Engineer: The target is a nucleotidyltransferase domain-containing protein from Thermodesulfobacteriota: MGLPEDLRRQLEAYFAEKEGVRRVILFGSRATSQATCRSDVDLLIVIDEKLPYLERLEKFCDLLLKFPTFEWDLLVWTEEELSKGKDRPFMREILKEGQVIYEREEKS

The starting binder is a nanobody: QVQLQESGGGLVQAGGSLRLSCAASGSIVSKAQSTWYRQAPGKQREWVATMFRRGYTDYASSVEGRFTLSRDNAKNTVYLQMNSLKPEDTAVYYCNLMRRFIHYWGQGTQVTVSS

Backbone model:
Amino acid sequence: MGLPEDLRRQLEAYFAEKEGVRRVILFGSRATSQATCRSDVDLLIVIDEKLPYLERLEKFCDLLLKFPTFEWDLLVWTEEELSKGKDRPFMREILKEGQVIYEREEKS
Amino acid sequence: QVQLQESGGGLVQAGGSLRLSCAASGSIVSKAQSTWYRQAPGKQREWVATMFRRGYTDYASSVEGRFTLSRDNAKNTVYLQMNSLKPEDTAVYYCNLMRRFIHYWGQGTQVTVSS
């Protein structure tokens, strides 16, 4: 399985505390169950607001502090950017094979 | 200590091409997320393109279709091929490598596109 269950729950809590995160999609070898314990964790993070790209990455730099045994590869897009790019082969692969590990509740 | 050296900048006519190189002093390129940024005078630094460690690439909409990232892991070098250059592409271009959220920066290379 792509992520240990304990890590998955911790990531869910982590992203729930981050302002402006809509959903997080695991992709790559961990999504396809080909991962070892040393494989990268590849994440597509979908955010609400357009920010300068370096600022987007900085929002998540504490992943290394909280989860120091993992390697992280981050793609951070807005919903609008995702919608515009969803038909490109790279994005279609992520959306087809990816696993949603966090999604913000809209309302109850 | 990783050091980066950008090269390949210069003066080019609109519509022309340049290839930027980012050479790393250590064996890091295959293990790092690679990003090009650019900064025009009086403007904020702008994201241009990223290559993820596994080789996926993503581009700013302003350069999509004109710029192409590639890398040569044996030479520890990342490349930015810039085609169909416009005066708006005039900027200092910076290479960034990121591994474990530690960023390594080059000093930048000037690209000037004349009309």

Where is the site?

Analyst: Numbering runs sequentially along each chain, without an antibody scheme. The target site spans helical residues from Y53 to L64, strand residues D40, D42 and E71 to L75, loop residue F27, and helical F90 and E93. Every structure and binding outcome here is computed rather than measured. The starting nanobody, which has no reliable pose, is our initial template, meaning the best design so far.

Engineer: Do D58Y in CDR2 and F101Y in CDR3 raise binding?

Analyst: Neither original residue has dependable contacts to compare. The pair lowers predicted binding. The pose stays uncertain, so contacts cannot explain why.

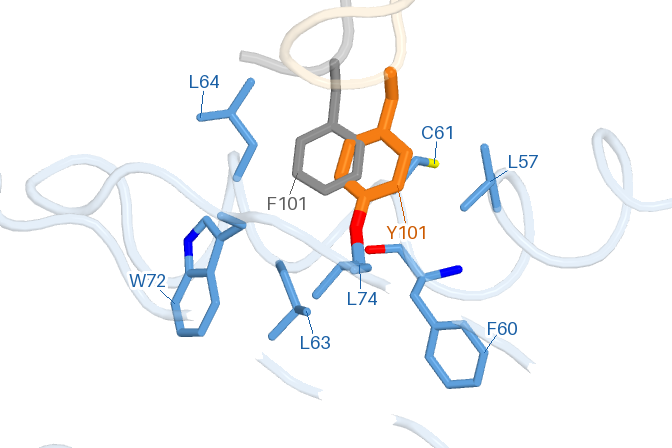
Binder F101Y near target F60, L64 and W72, with the old side chain gray, the new one orange and target residues blue. Throughout, dashed lines are the polar contacts of just the one model drawn; a bond that most other predictions lack is treated as absent in the text.

Engineer: Is F101W alone, on the same unplaced template, worth synthesizing?

Analyst: Likely yes: predicted binding improves, and this becomes the template. W101 hydrogen-bonds to the target's L57 backbone and nestles among L57, E58, F60, C61, L64, W72 and L74. The indole probably anchors the binder through its broad surface and an NH that phenylalanine lacks.

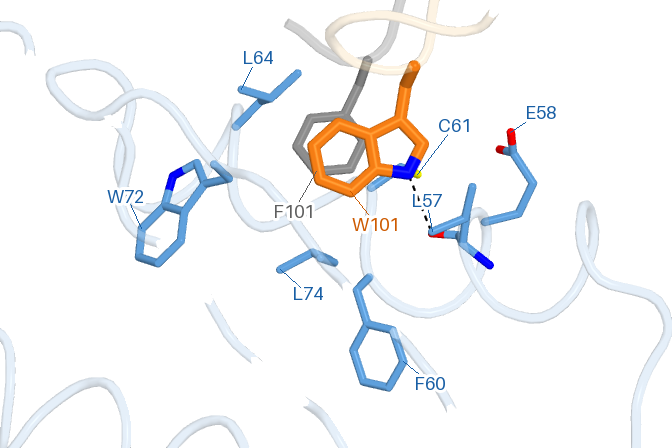
Binder F101W among target L57, F60, C61 and W72.

Engineer: How do R53P, R54E and R100Y alter recognition?

Analyst: All three arginines form salt bridges with the target: R53 to D40 and D73, R54 to D42 and E93, R100 to E71. Predicted recognition worsens greatly, and the pose becomes uncertain. Stripping positive charge from opposite an acidic surface is the likely cause.

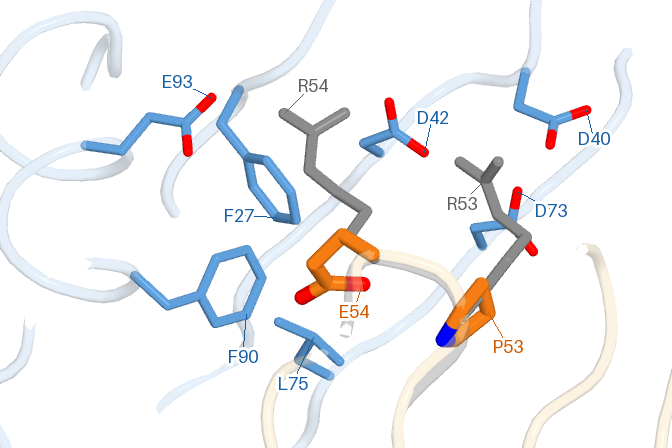
Binder R54E and R53P, overlaid on the earlier pose, near target D40, D42, D73 and E93.

Engineer: Are R53S, R54I and N96I a help, a hindrance or neither?

Analyst: R53 and R54 hold those bridges, while binder N96 has no lasting contact. A major predicted hindrance, with no dependable pose. Keeping R100 apparently cannot make up for the missing CDR2 charges, though N96I may contribute.

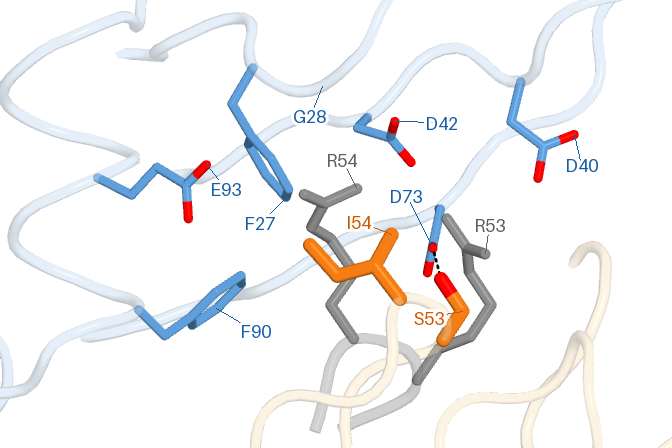
Binder R54I and R53S near target D40, D42, D73 and E93.

Engineer: What is your verdict on R100H?

Analyst: R100 rests against target L64 and pairs with E71. Unfavourable: predicted binding falls. No clear pose emerges, plausibly because histidine is shorter and mostly neutral, a poor partner for glutamate.

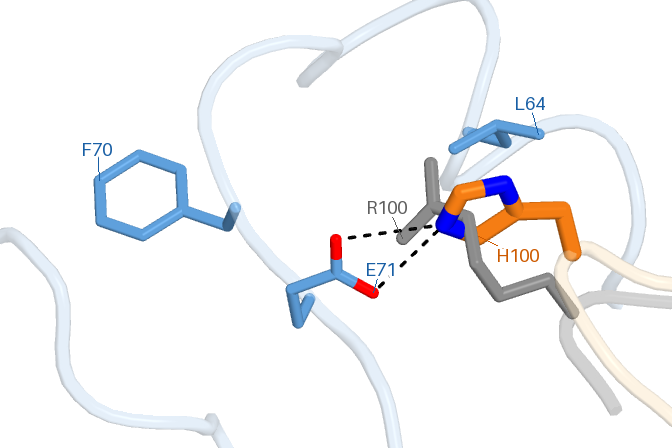
Binder R100H beside target L64, F70 and E71.

Engineer: Do F52Y, R53P and R54F raise binding?

Analyst: F52 touches target Y53 and L75, next to the bridging arginines. They don't; predicted binding drops sharply, leaving no trustworthy pose. Lost charge is again a suspect, and proline may distort the loop.

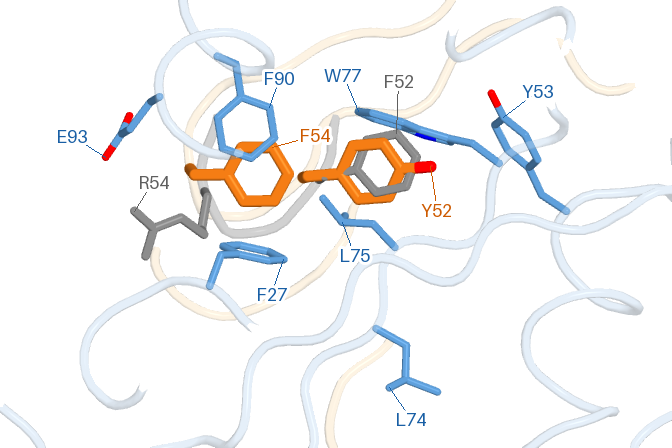
Binder R54F and F52Y, overlaid on the earlier pose, near target F27, Y53, L75 and F90.

Engineer: Is a design with Y56F, T57I and W101F worth making?

Analyst: Y56 lies against target W77 and F90, T57 grazes R88, and W101 fills the hydrophobic pocket. No, it is predicted to bind worse. The pose is unresolved; losing the indole may matter, but the replacements are confounded.

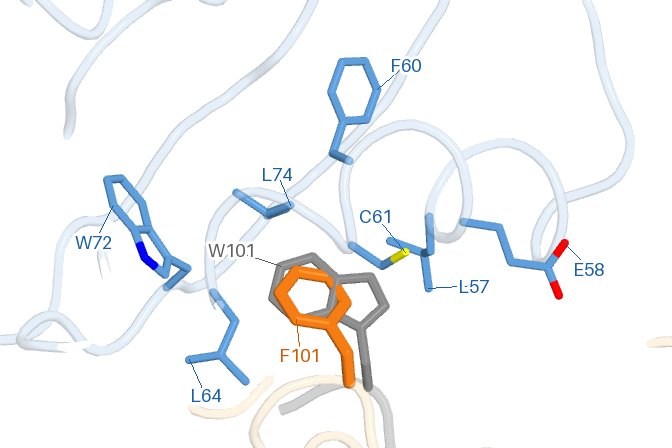
Binder W101F among target L57, F60, L64 and W72.

Engineer: How does T57I alone alter recognition?

Analyst: T57 has only that glancing contact with target R88. Predicted recognition is essentially unchanged, so the template stays. Isoleucine finds no steady partner, suggesting that the previous loss comes from the other replacements.

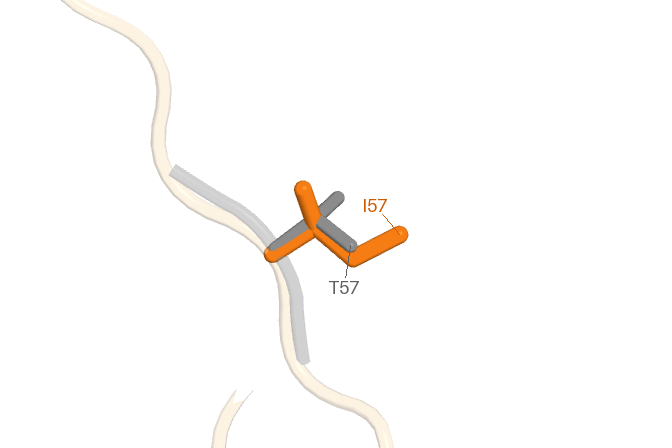
Binder T57I, with the old binder overlaid on the new pose and no target residue near enough to draw.

Engineer: Do Q33M in CDR1 and W101F help or hinder?

Analyst: Q33 brushes target L57 and L74, which W101 also contacts. They hinder predicted binding, and the pose is uncertain. Either the lost indole or the lost glutamine amide could be responsible.

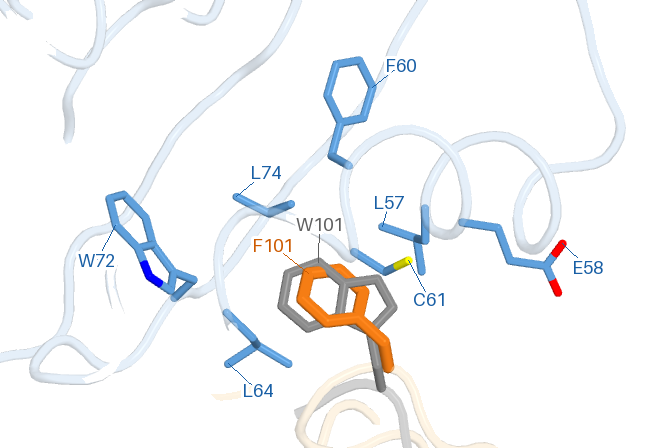
Binder W101F near target L57, C61, W72 and L74.

Engineer: What verdict do Y56R and R100Y get?

Analyst: Y56 meets target W77 and F90, and R100 bridges to E71. Strongly unfavourable in the prediction, with no settled pose. The pair removes a charge facing an acid and adds one beside aromatic rings, so where a charge sits probably matters.

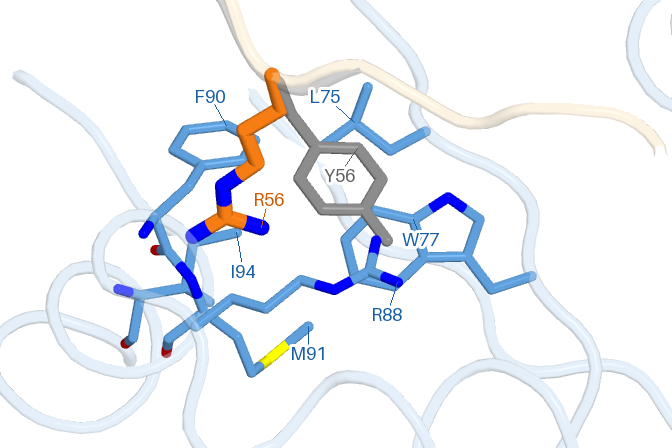
Binder Y56R, overlaid on the earlier pose, near target W77, R88 and F90.

Engineer: Does R100E raise binding?

Analyst: This again replaces the partner of target E71. It doesn't; predicted binding falls steeply, and the binder cannot be placed reliably. Repulsion between glutamates would explain why this costs more than histidine does.

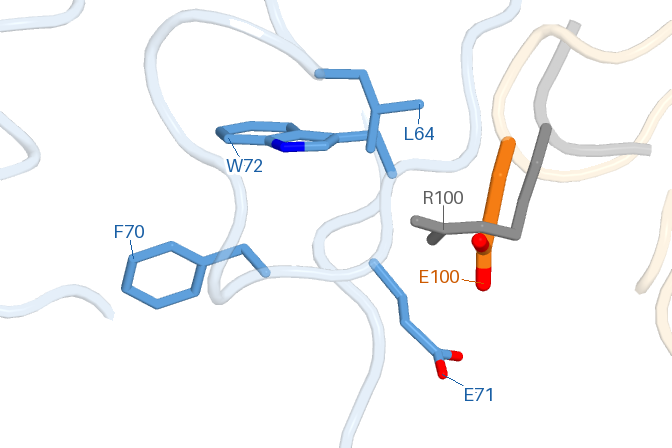
Binder R100E beside target L64, F70, E71 and W72.

Engineer: Is the combination of S34M, D58A and W101F worth synthesizing?

Analyst: S34 has no stable contact, D58 skims target R88, and W101 occupies the pocket. Likely yes: predicted binding improves greatly, making this the template.

A58 now sits against target L75 and F90. F101 stays in the pocket without the hydrogen bond, and M34 has no steady partner. Elsewhere, binder Q33 bonds to the target's L74 backbone, while framework Y37 and W47 reach target Y53 and L75. Removing a carboxylate beside hydrophobic residues may allow closer seating, but no replacement is isolated.

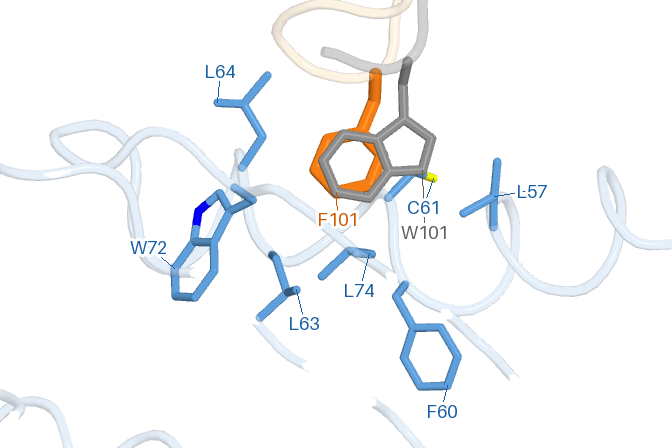
Binder W101F among target F60, C61, L63, L64 and W72.

Engineer: How do F52Y, R54V and A58F affect recognition?

Analyst: F52 now lies among target F27, D73, L74, L75 and F90. R54 bonds to the target's G28 backbone and pairs with D42, and A58 meets L75 and F90. Predicted recognition is far worse, with no credible pose. Crowding and the lost bridge could both contribute.

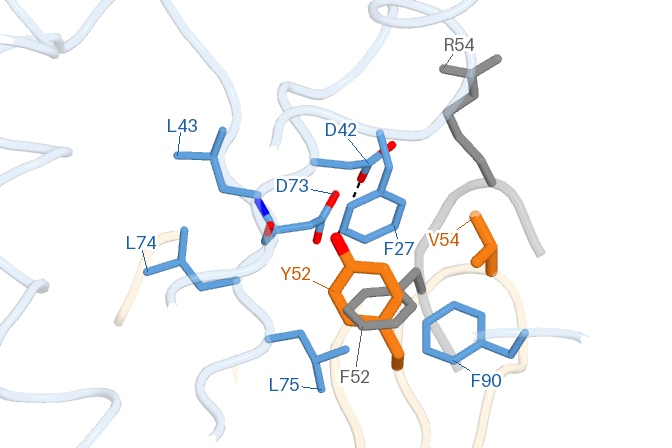
Binder F52Y and R54V near target F27, D42, L75 and F90.

Engineer: Is F52S a help or a hindrance?

Analyst: It changes only the ring in that largely hydrophobic patch. A large predicted hindrance, leaving the pose undefined. Small, polar serine presumably cannot supply the packing.

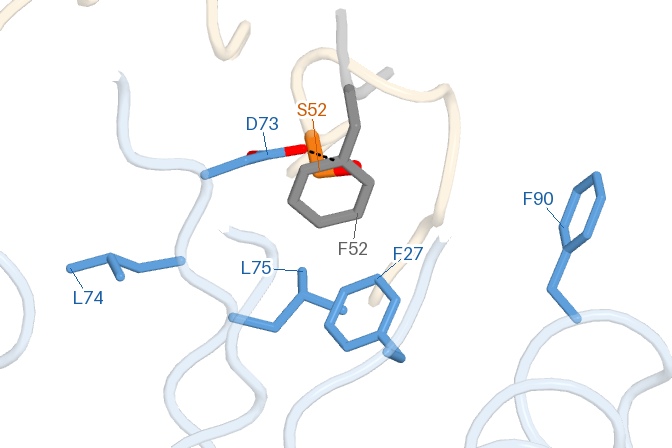
Binder F52S beside target F27, D73, L74, L75 and F90.

Engineer: And your verdict on F52L with F101G?

Analyst: F52 fills that patch, and F101 the pocket around target F60 and W72. Unfavourable: predicted binding declines. L52 retains target F27, D73 and L75, but G101 merely grazes C61 and L64. Binder W47 loses target L75, R100 loses L64, and R53 loses its D73 bridge. Leucine seems to preserve some packing, while glycine leaves the pocket largely empty.

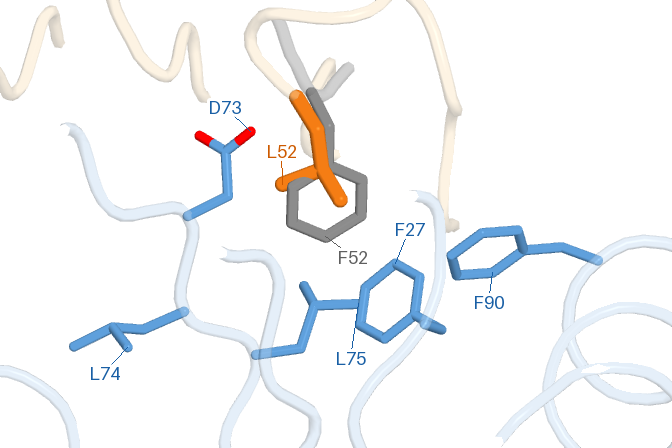
Binder F52L beside target F27, D73, L74, L75 and F90.

Engineer: Do R53N, R54Y and Y56T raise binding?

Analyst: R53 bridges target D40, E71 and D73, R54 bridges D42, and Y56 touches G28 and F90. No, predicted binding is much lower. N53 hydrogen-bonds to target D40, Y54 leans on F27 and D42, and T56 keeps F90. These neutral contacts apparently cannot replace the salt bridges.

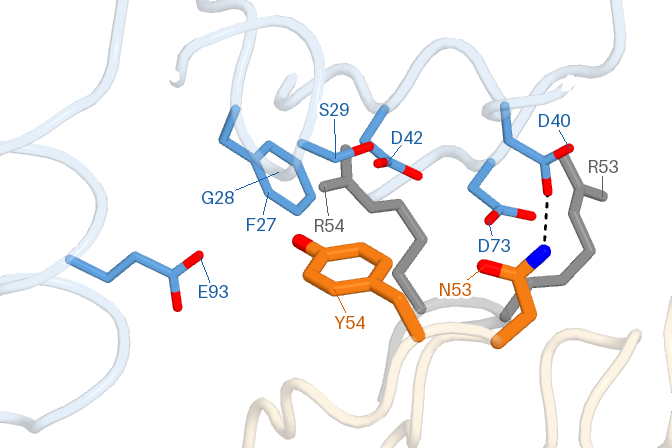
Binder R54Y and R53N near target F27, D40, D42 and D73.

Engineer: Is Y56L with F101W worth making?

Analyst: Y56 contacts target G28 and F90, and F101 sits in the pocket without a hydrogen bond. Likely yes: predicted binding rises, and this becomes the template. L56 fits against target F27, F90 and E93, and W101 restores the L57 backbone bond. Binder R54 trades its G28 bond for a bridge to target E93. The gain agrees with F101W alone, though leucine may share the credit.

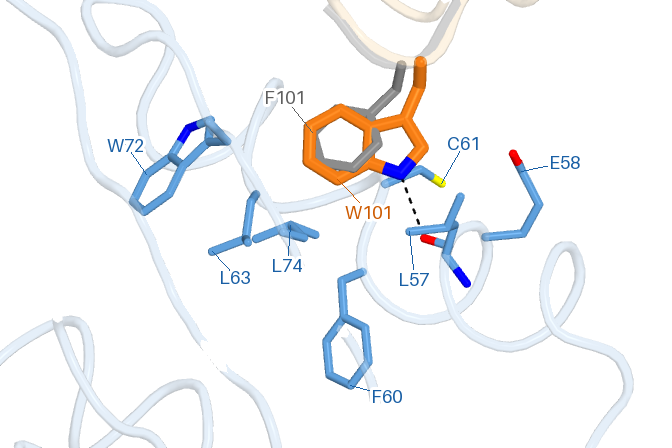
Binder F101W among target L57, E58, F60, L63 and W72.

Engineer: How do M98S, R100N and W101L alter recognition?

Analyst: M98 brushes target L57, R100 pairs with E71, and W101 fills the pocket. Predicted recognition worsens greatly. S98 has no steady contact, N100 bonds to the target's W72 backbone but cannot form a salt bridge, and L101 misses L57, E58 and F60. Binder R53 also loses its backbone bond to target D73. A weaker CDR3 anchor may be loosening CDR2.

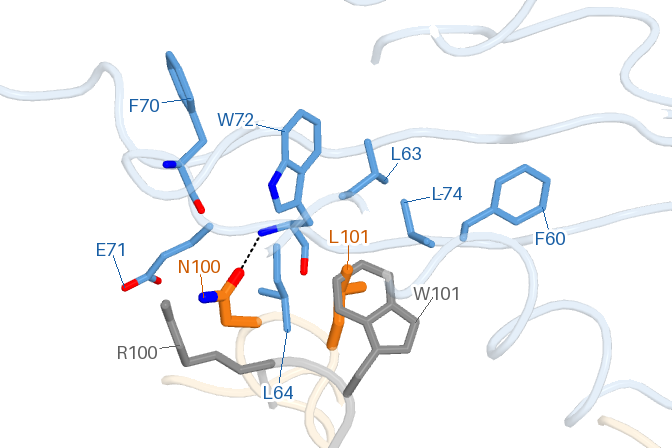
Binder W101L and R100N near target F60, L64, E71 and W72.

Engineer: Which design is best overall?

Analyst: The one carrying S34M, Y56L, D58A and F101W, with a confident modelled interface and far better predicted binding than the start: QVQLQESGGGLVQAGGSLRLSCAASGSIVSKAQMTWYRQAPGKQREWVATMFRRGLTAYASSVEGRFTLSRDNAKNTVYLQMNSLKPEDTAVYYCNLMRRWIHYWGQGTQVTVSS

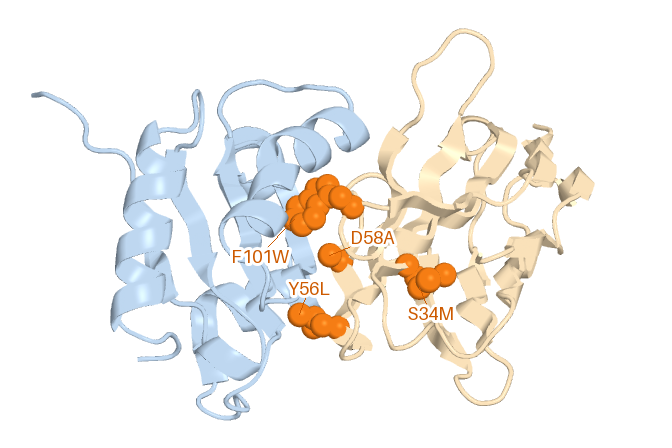
The final complex, with the target pale blue, the binder pale orange and side chains that differ from the start as orange spheres.

Engineer: What does this target want from a binder?

Analyst: The predictions favour two aromatic anchors: binder F52 against target F27, L74 and L75, and W101 in the pocket around target F60 and W72, bonding to the L57 backbone. Phenylalanine can also serve at 101.

They favour arginines facing the target's acids: R53 at D40, E71 and D73, R54 at D42 and E93, and R100 at E71, supported by binder R99. Nonpolar L56 and small A58 suit the surface around target F90, although neither is tested alone. Binder Q33 adds a hydrogen bond, and framework Y37, W47 and W105 extend the packing.

They argue against neutralizing or reversing the charges at 53, 54 and 100, and against small side chains at either anchor. For 53 and 54, and for leucine or glycine at 101, that evidence comes only from combined replacements.